# Fitting a nanobody to an acidic helix on prefoldin subunit 4

How do you grip a surface that is both negatively charged and greasy? This site on prefoldin subunit 4, from Dikarya, has a helix crowded with glutamate and aspartate, mixed with hydrophobic side chains that continue onto neighbouring strands. A binder has to cover the nonpolar parts without leaving the carboxylates short of water or hydrogen-bond partners.

The target: MLSKRMLSREEEAQIGEEKEKEKEDLEEISAELELADEDDKVPYRIGDSFFSLPVSEVQELLSSSVERINGNVESLGEKLSGLRDEMRELKAALYGRFGRSINLEA

The starting design, a 117-residue nanobody: EVQLVESGGGLVQPGGSLRLSCVGSGRTFIFYNVGWYRQAPGQEPEFLARITITETITYADSVKGRFTISRDLAKSTVYLQMDYLKPEDTAVYYCNANLTLRGNEAWGQGTQVTVSS

Co-folded model of the target and the binder:
């Protein structure tokens, strides 16, 4: 908990929008590849290199990337929700002991 | 989101050559169909060449044999090599990237090519 960095509302929104856009882009690419023959070759980046792979293999790689993005978004959301809950509980505990003389803002 | 920047235009004499570059940004750019178009003042845009995700290349009849489209994946760049340029090739040249099914489309800002003595 102490080593975790809190995200601002703007950073949280930006991360979510970027991951959702990335997912949409990958799904649109997967749809585009449905127009090609499964044995045609398509360049795909792995690490710093490009490989000429059959459409069918690239489709599997894209699907795996979408599943990973979905899991990452869900995991990040759970972590942020947990951090917000912890802050809410801490604020409530402090206000309960010290009353309104404590400013927990910023 | 894919963004495109063209470069390589300029002034060249008839019979000369130029190579245009279209640098694409975004992690999915290499999957887009990329094409070159041109537009002279007062005219409709004209398709010139396209390279698809499966590297199928198409040329307009007006430039076939003189223009060559190619791609450098590591640089995220699509090129248009233009040889034996004529005054009629004078125009603003645009790079376009699109996906067929969803109509996702990006255009560059354009680069001026002028062929004149």
């Amino acid at each position: 908990m102490l080593s975790k960095r809190m995200l601002s509302r703007e950073e949280e929104a930006q991360i979510g929008e970027e991951k959702e856009k990335e997912k949409e882009d990958l799904e649109e690419i997967s749809a585009e590849l449905e127009l090609a023959d499964e044995d045609d070759k398509v360049p795909y980046r792995i690490g710093d290199s490009f490989f000429s792979l059959p459409v069918s293999e690239v489709q599997e790689l894209l699907s795996s990337s979408v599943e990973r993005i979905n899991g990452n978004v869900e995991s990040l959301g759970e972590k942020l929700s947990g951090l917000r809950d912890e802050m809410r509980e801490l604020k409530a505990a402090l206000y309960g002991r010290f009353g309104r003389s404590i400013n927990l803002e910023a | 989101e894919v963004q495109l920047v063209e470069s390589g235009g300029g002034l060249v004499q008839p019979g000369g050559s130029l190579r245009l570059s279209c640098v694409g940004s975004g992690r999915t750019f290499i999957f887009y169909n990329v094409g070159w178009y041109r537009q002279a003042p007062g005219q409709e845009p004209e398709f010139l060449a396209r390279i698809t995700i499966t590297e199928t290349i198409t040329y307009a009849d007006s430039v076939k044999g003189r223009f060559t489209i190619s791609r450098d994946l590591a640089k995220s760049t699509v090129y248009l090599q233009m040889d034996y340029l004529k005054p009629e090739d004078t125009a603003v040249y645009y790079c376009n990237a699109n996906l067929t099914l969803r109509g996702n489309e990006a255009w560059g800002q354009g680069t001026q090519v002028t062929v004149s003595s």

All structures and binding outcomes here are computed, and none is measured. Residues are numbered sequentially along each chain, not by an antibody scheme.

At the outset, the nanobody's CDR1 loop runs from target Glu22 past Ile29 to the strands. CDR2 meets target Leu33, Asp40 and Val42, while CDR3 follows the helix from Glu28 to Leu35. Each design edits the current lead, the best design up to that point.

## Design 1: N104K

N104K in CDR3 is predicted to improve binding. The binder's asparagine hydrogen-bonds to target Glu28, whereas lysine packs against that residue and forms a salt bridge with it. A positive charge plausibly suits this acidic stretch better than a neutral amide. Binder Arg102 also picks up target Ala31, and this design becomes the current lead.

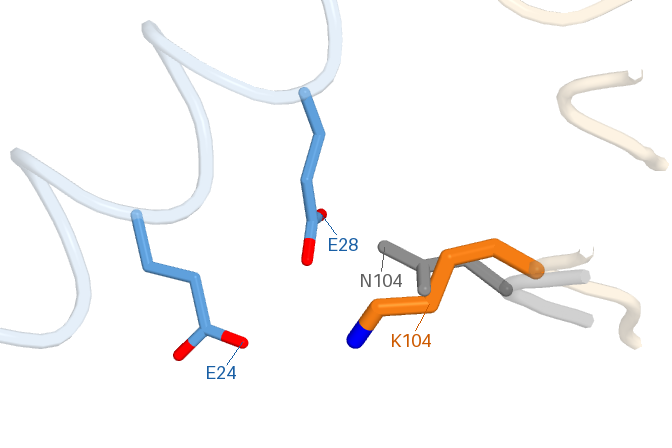
N104K beside target Glu24 and Glu28, with the old side chain in gray, the new one in orange and target residues in blue. In every panel, a dashed line is a polar contact in that particular model; the description keeps to bonds found in a majority of the models.

## Design 2: R27K

With R27K in CDR1, predicted binding stays about level. In the current lead, the arginine only grazes target Glu22. Lysine finds no lasting partner, and binder Thr28 loses its contact with target Asp25. There was probably little to lose at position 27, and arginine stays.

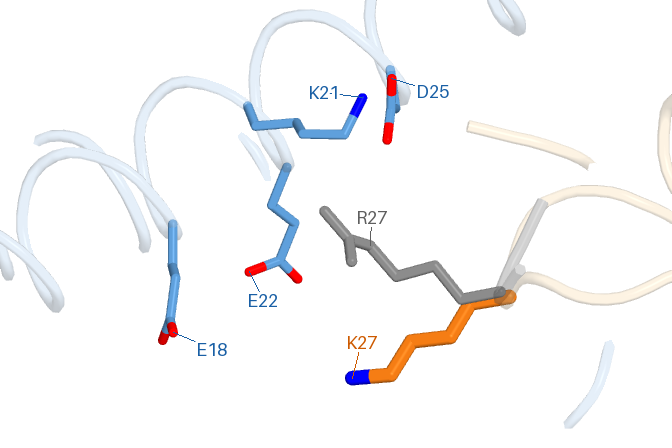
R27K near target Glu18, Lys21, Glu22 and Asp25.

## Design 3: K104R

K104R leaves the modelled interaction essentially unchanged. Arginine keeps lysine's packing and salt bridge at target Glu28 and adds a bridge to Glu24, while binder Arg27 pairs with target Glu22. Extra ion pairs on a wet surface may repay little more than the cost of shedding water. The lead keeps lysine.

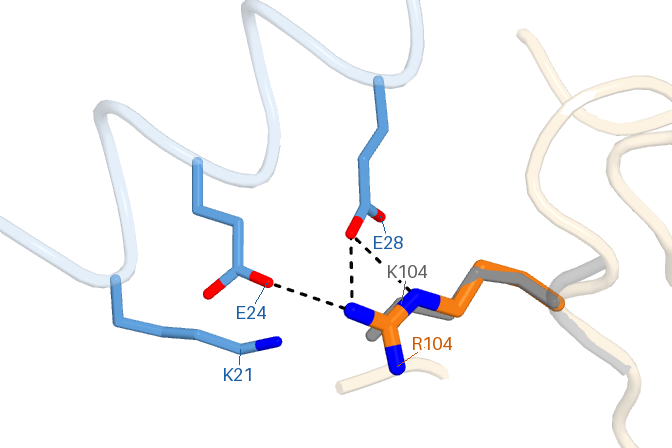
K104R with target Lys21, Glu24 and Glu28.

## Design 4: L99H

L99H in CDR3 is predicted to bind far worse. The leucine lies against target Glu28, Ile29 and Glu32, where it can cover both the isoleucine and the carbon stems of the glutamates. With histidine, the nanobody cannot be placed reliably, so there are no new contacts to read. A rigid, polar ring is probably a poor substitute here.

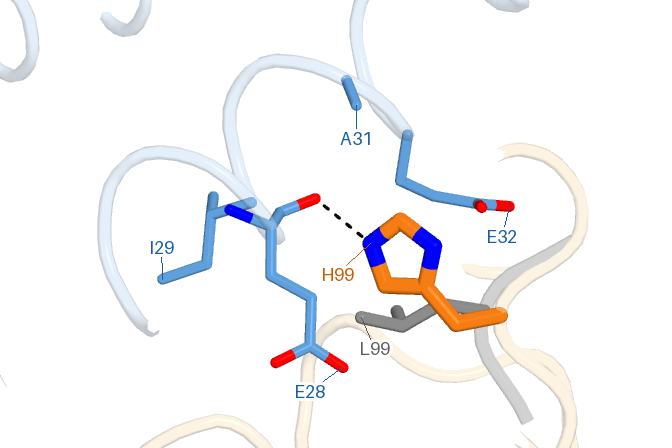
L99H among target Glu28, Ile29, Ala31 and Glu32.

## Design 5: Y32D

Y32D in CDR1 comes out far behind in the prediction. The tyrosine only brushes target Ile29, and aspartate makes no persistent contact. Binder Arg27 gains target Asp25, but two CDR3 contacts disappear: Leu99 with target Ile29, and Arg102 with target Ala31. The tyrosine may support the loops, or the acidic helix may repel the new charge.

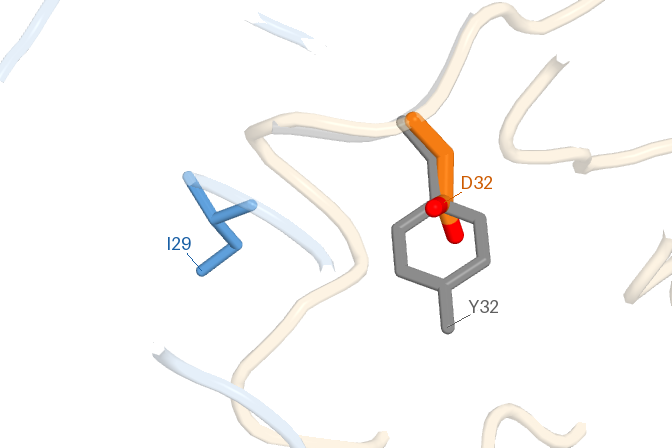
Y32D next to target Ile29.

## Design 6: T28M/L99V

Together, T28M and L99V are expected to hurt badly. In the lead, binder Thr28 rests on target Asp25 and Ile29, and binder Leu99 meets Ile29 too, along with Glu28 and Glu32. The variant has no dependable binding geometry. Valine may be too short to replace leucine, but the methionine could also be responsible.

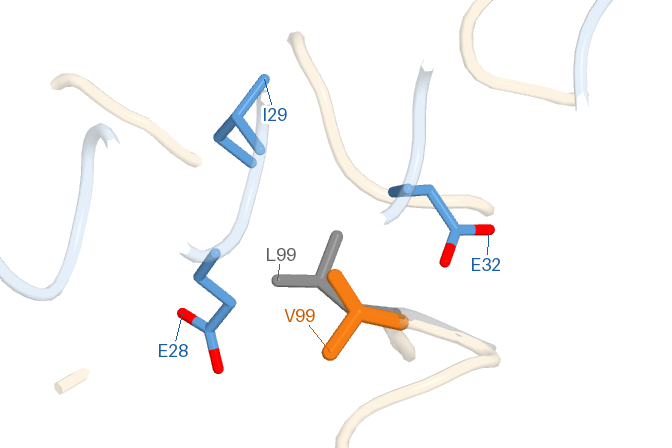
L99V with target Glu28, Ile29 and Glu32.

## Design 7: R102I

R102I in CDR3 makes little difference to predicted binding. Arginine packs against target Glu28 and Ala31 without forming a salt bridge, and isoleucine retains the Glu28 contact. Positive charge therefore seems dispensable here, even among so many acids. The lead is unchanged.

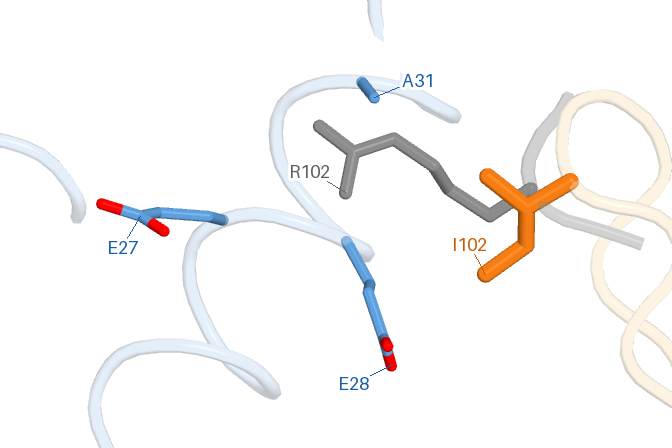
R102I near target Glu27, Glu28 and Ala31.

## Design 8: L101A

The modelled interaction gets stronger with L101A in CDR3. Leucine touches target Ala31 and hydrogen-bonds to Glu32 through its backbone. Alanine keeps both contacts and adds target Leu35, although binder Thr100 loses a hydrogen bond to Glu32. The smaller side chain may let the loop settle more comfortably against the helix. This is the new lead.

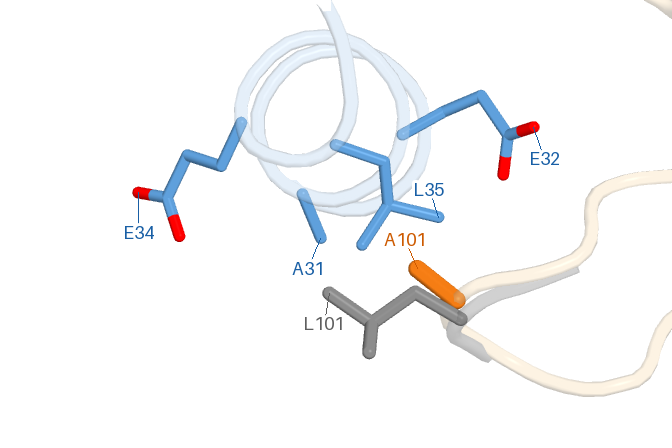
L101A with target Ala31, Glu32, Glu34 and Leu35.

## Design 9: T28Y/I53V

The pair T28Y/I53V is predicted to bind better. Binder Tyr28 keeps threonine's contacts with target Asp25 and Ile29, extends across Leu26 and Glu22, and hydrogen-bonds to the latter. In CDR2, valine covers target Leu33 and Val42 just as isoleucine did.

Elsewhere on the binder, Phe31 reaches target Val58, Thr100 recovers its bond to Glu32, and Lys104 adds a salt bridge to Asp25, while Leu99 loses Ile29. A ring tipped with a hydroxyl looks well suited to this mixed surface, but the gain cannot be assigned to either edit alone. Both carry forward into the new lead.

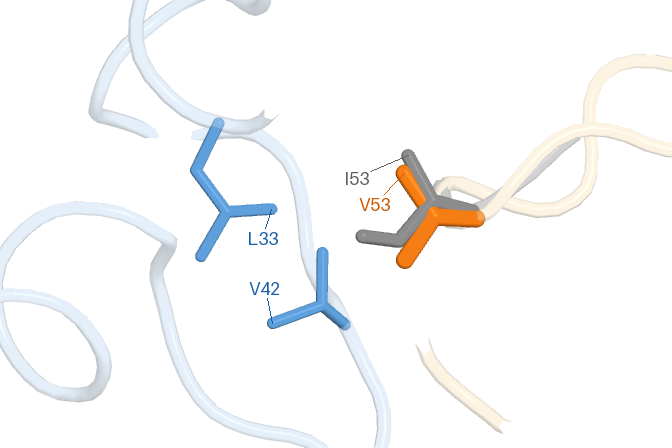
I53V against target Leu33 and Val42.

## Design 10: Y28R/K104H

Y28R/K104H is predicted to impair binding severely. Binder Arg28 forms a salt bridge with target Glu22 and keeps Ile29, but gives up Asp25 and Leu26. His104 still touches target Glu28, with a hydrogen bond replacing lysine's bridges to Asp25 and Glu28.

Binder Arg27 loses its own bridge to Glu22, and Phe31 and Leu99 lose target Val58 and Glu28, respectively. Histidine is mostly neutral, so lost charge pairing and thinner packing may both contribute.

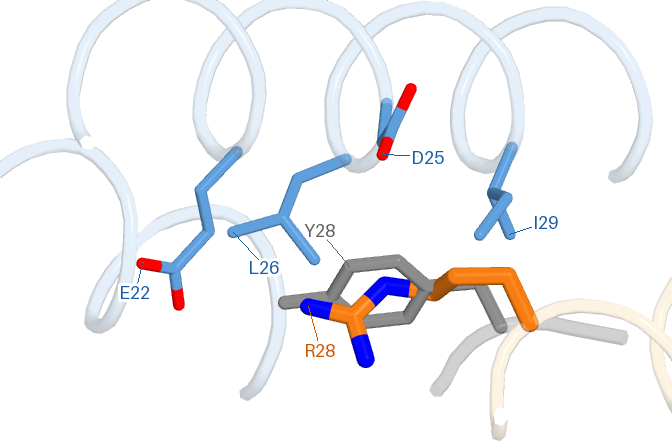
Y28R with target Glu22, Asp25, Leu26 and Ile29.

## Design 11: K104R

On the current lead, K104R again comes out about even in the prediction. Arginine bridges only to target Glu28, dropping lysine's packing there and its bridge to Asp25. Binder Thr100 also loses target Leu35. Both arginine variants suggest that a positive charge near Glu28 matters more than the exact set of partners. Lysine remains.

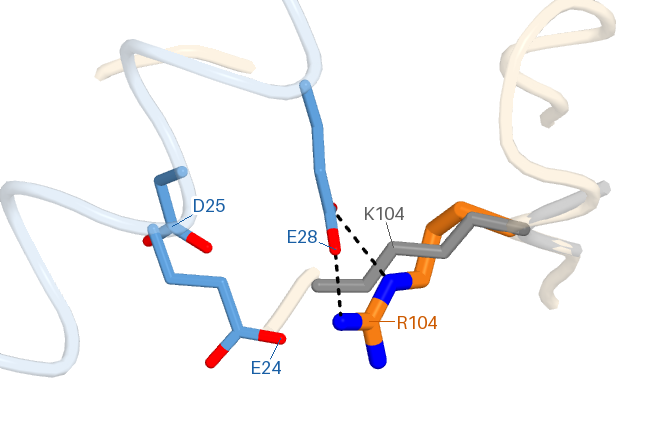
K104R near target Glu24, Asp25 and Glu28.

## Design 12: I30A/V53F

With I30A/V53F, the modelled interaction gets weaker. Binder Ile30 packs against target Phe50, whereas alanine only skims Phe50 and Pro43. Binder Phe53 keeps valine's partners, target Leu33 and Val42, and spreads onto Glu32 and Ala36. The bulky ring may crowd the interface, or the lost packing at position 30 may count. This design cannot separate the two.

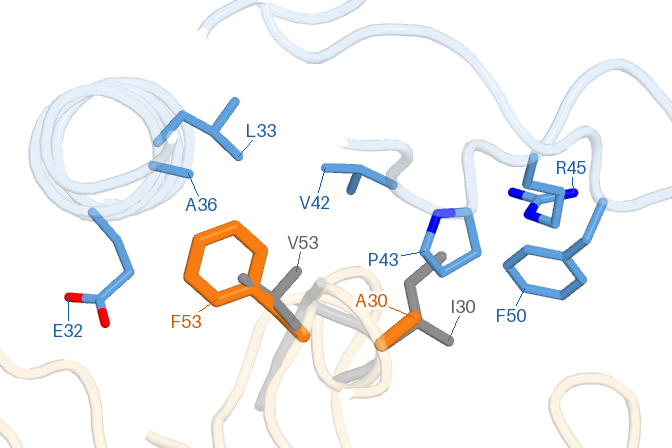
V53F and I30A with target Glu32, Leu33, Ala36, Val42, Pro43, Arg45 and Phe50.

## Design 13: N33T

N33T in CDR1 is expected neither to help nor to hurt appreciably. Asparagine hydrogen-bonds to target Glu32, which threonine hardly reaches. Binder Phe31 trades target Tyr44 for Leu33, and Leu99 regains Ile29. Binder Val53 loses Leu33, and Tyr28 loses its hydrogen bond to Glu22. Asparagine's bond appears replaceable, though the lead retains it.

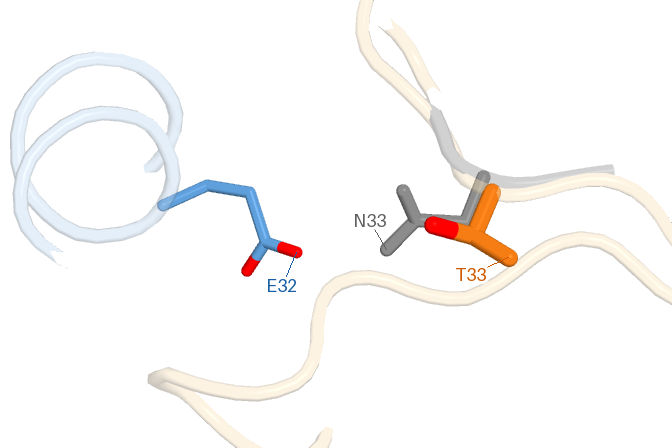
N33T beside target Glu32.

## Design 14: V53T/R102E

V53T/R102E falls far behind in the prediction, and no trustworthy complex emerges. Threonine puts a hydroxyl where binder Val53 meets the nonpolar target residues Leu33 and Val42. Glutamate puts a negative charge where binder Arg102 rests on target Glu28 and Ala31. Since isoleucine was tolerated at 102, repulsion is likelier than a need for arginine, but either edit could be at fault.

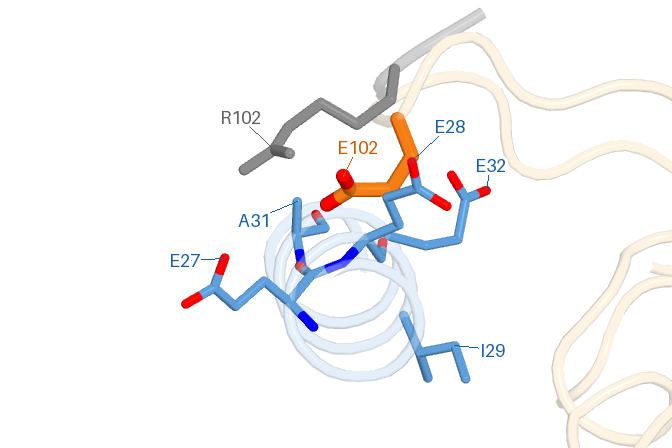
R102E laid onto the earlier design's pose, near target Glu27, Glu28, Ile29, Ala31 and Glu32.

## Design 15: Y28V

Y28V is predicted to bind about as well as the lead. Valine keeps target Asp25 and Ile29 but gives up tyrosine's contacts with Glu22 and Leu26. Binder Leu99 regains Ile29, while Arg27 loses its salt bridge, Phe31 its contact with target Val58, and Thr100 a hydrogen bond.

The contacts do not explain why so little changes, and they caution against crediting design 9 to tyrosine's longer reach. Tyr28 stays in the lead.

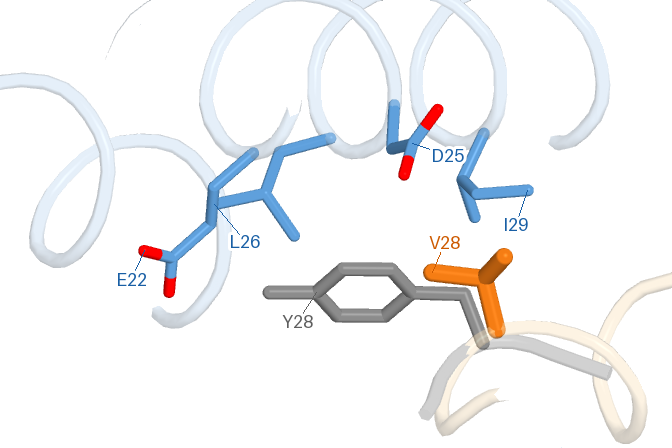
Y28V with target Glu22, Asp25, Leu26 and Ile29.

## Design 16: L99M

After L99M, the modelled interaction holds roughly steady. Methionine keeps leucine's contacts with target Glu28 and Glu32 and also reaches Ile29. Binder Phe31 loses target Val58, and Lys104 its bridge to Asp25. Unlike histidine, methionine is flexible and nonpolar, which probably lets it fill the same space. Leucine is retained.

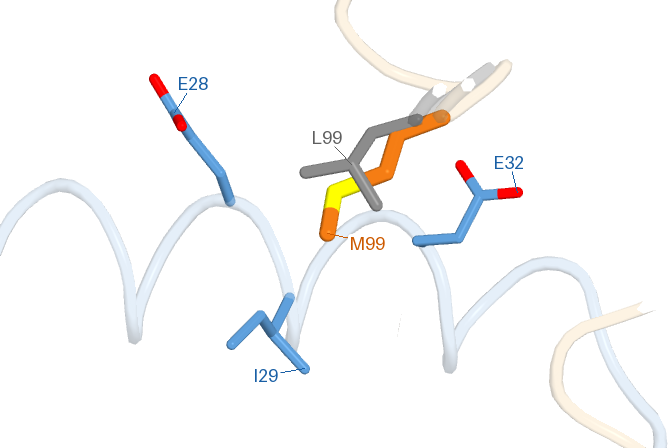
L99M against target Glu28, Ile29 and Glu32.

## Design 17: Y28R/T100Y

Combining Y28R with T100Y is expected to hurt. Binder Arg28 bridges to target Glu22 and touches Leu26 and Ile29, but loses Asp25. In CDR3, Tyr100 keeps the backbone hydrogen bond to target Glu32 while losing threonine's other bond to it and the packing on Leu35. Binder Lys104 also lets go of Asp25.

Tyrosine may be too large to fill threonine's role. Arg28 has now appeared in two weaker designs, though never alone, so its share is uncertain.

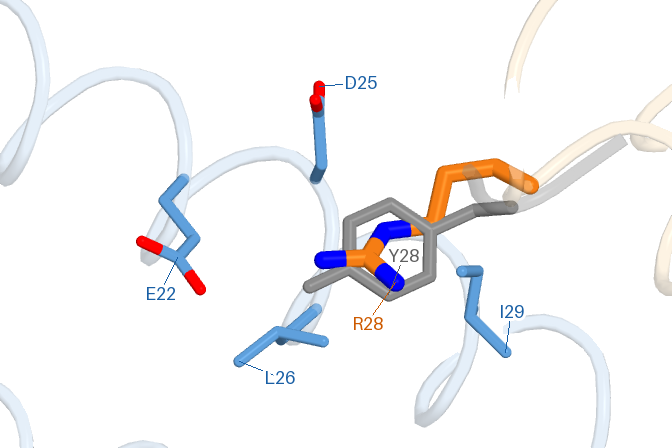
Y28R near target Glu22, Asp25, Leu26 and Ile29.

## Design 18: I30N

I30N has no clear effect on predicted binding. Isoleucine's packing against target Phe50 dwindles to a faint touch, while binder Glu55 gains a contact with target Pro43. This tolerance points toward Phe53 as the likelier problem in design 12, although asparagine and alanine need not behave alike. The lead keeps isoleucine.

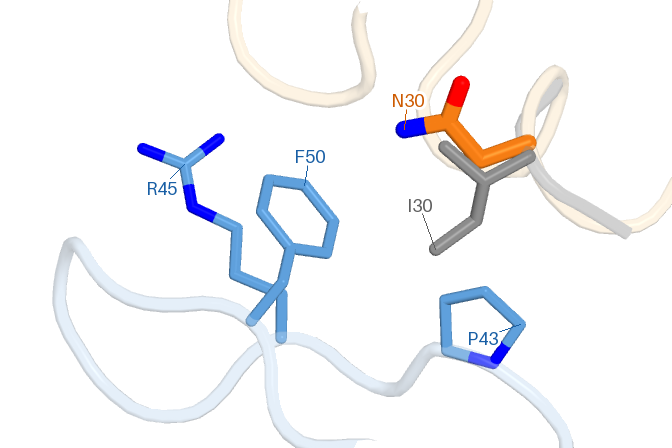
I30N by target Pro43, Arg45 and Phe50.

## Design 19: F31D/L99N

F31D/L99N is predicted to bind much worse, with no convincing placement on the target. Binder Phe31 had covered target Ile29, Tyr44 and Val58, and binder Leu99 had lain against Glu28 and Glu32. Both edits swap a hydrophobic side chain for a smaller polar one, and aspartate also brings negative charge toward the acidic helix. Either could plausibly disrupt the interface.

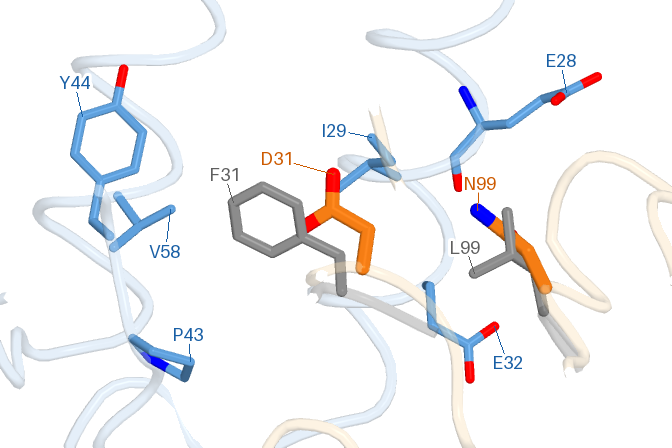
F31D and L99N laid onto the earlier design's pose, with target Glu28, Ile29, Glu32, Pro43, Tyr44 and Val58.

## The resulting nanobody

Design 9 is the best overall, carrying T28Y/I53V/L101A/N104K. It is predicted to bind far better than the starting design, with moderate confidence in the modelled interface.

Its sequence: EVQLVESGGGLVQPGGSLRLSCVGSGRYFIFYNVGWYRQAPGQEPEFLARITVTETITYADSVKGRFTISRDLAKSTVYLQMDYLKPEDTAVYYCNANLTARGKEAWGQGTQVTVSS

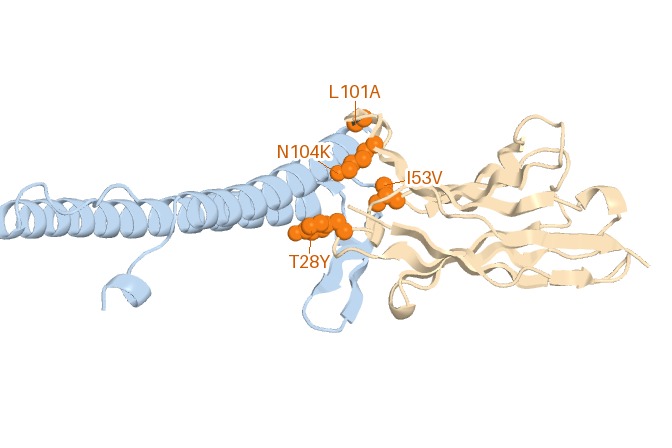
The whole final complex, with the target in pale blue, the binder in pale orange and side chains that differ from the start as orange spheres.

## What this target wants

The predictions favor nonpolar packing along the helix with a well-placed positive charge. On the binder, that means leucine or methionine at 99, lysine or arginine at 104 facing target Glu28, and a small alanine at 101. The backbones of positions 100 and 101 hydrogen-bond to target Glu32, with Thr100 adding a further bond.

Toward the strands, the best design uses Phe31 against target Ile29, Tyr44 and Val58, and compact Val53 against Leu33 and Val42, though neither position was varied alone. Tyrosine and valine serve about equally at 28, where both cover target Asp25 and Ile29. Binder positions 27, 30, 33 and 102 each tolerate the single substitution tried.

The clearest things to avoid are histidine at 99 and aspartate at 32. Paired edits also argue, less directly, against acids at 31 or 102, short side chains at 99, bulk or polarity at 53, tyrosine at 100, arginine at 28 and histidine at 104. Extra salt bridges do not by themselves ensure better predicted binding, even on a surface this acidic.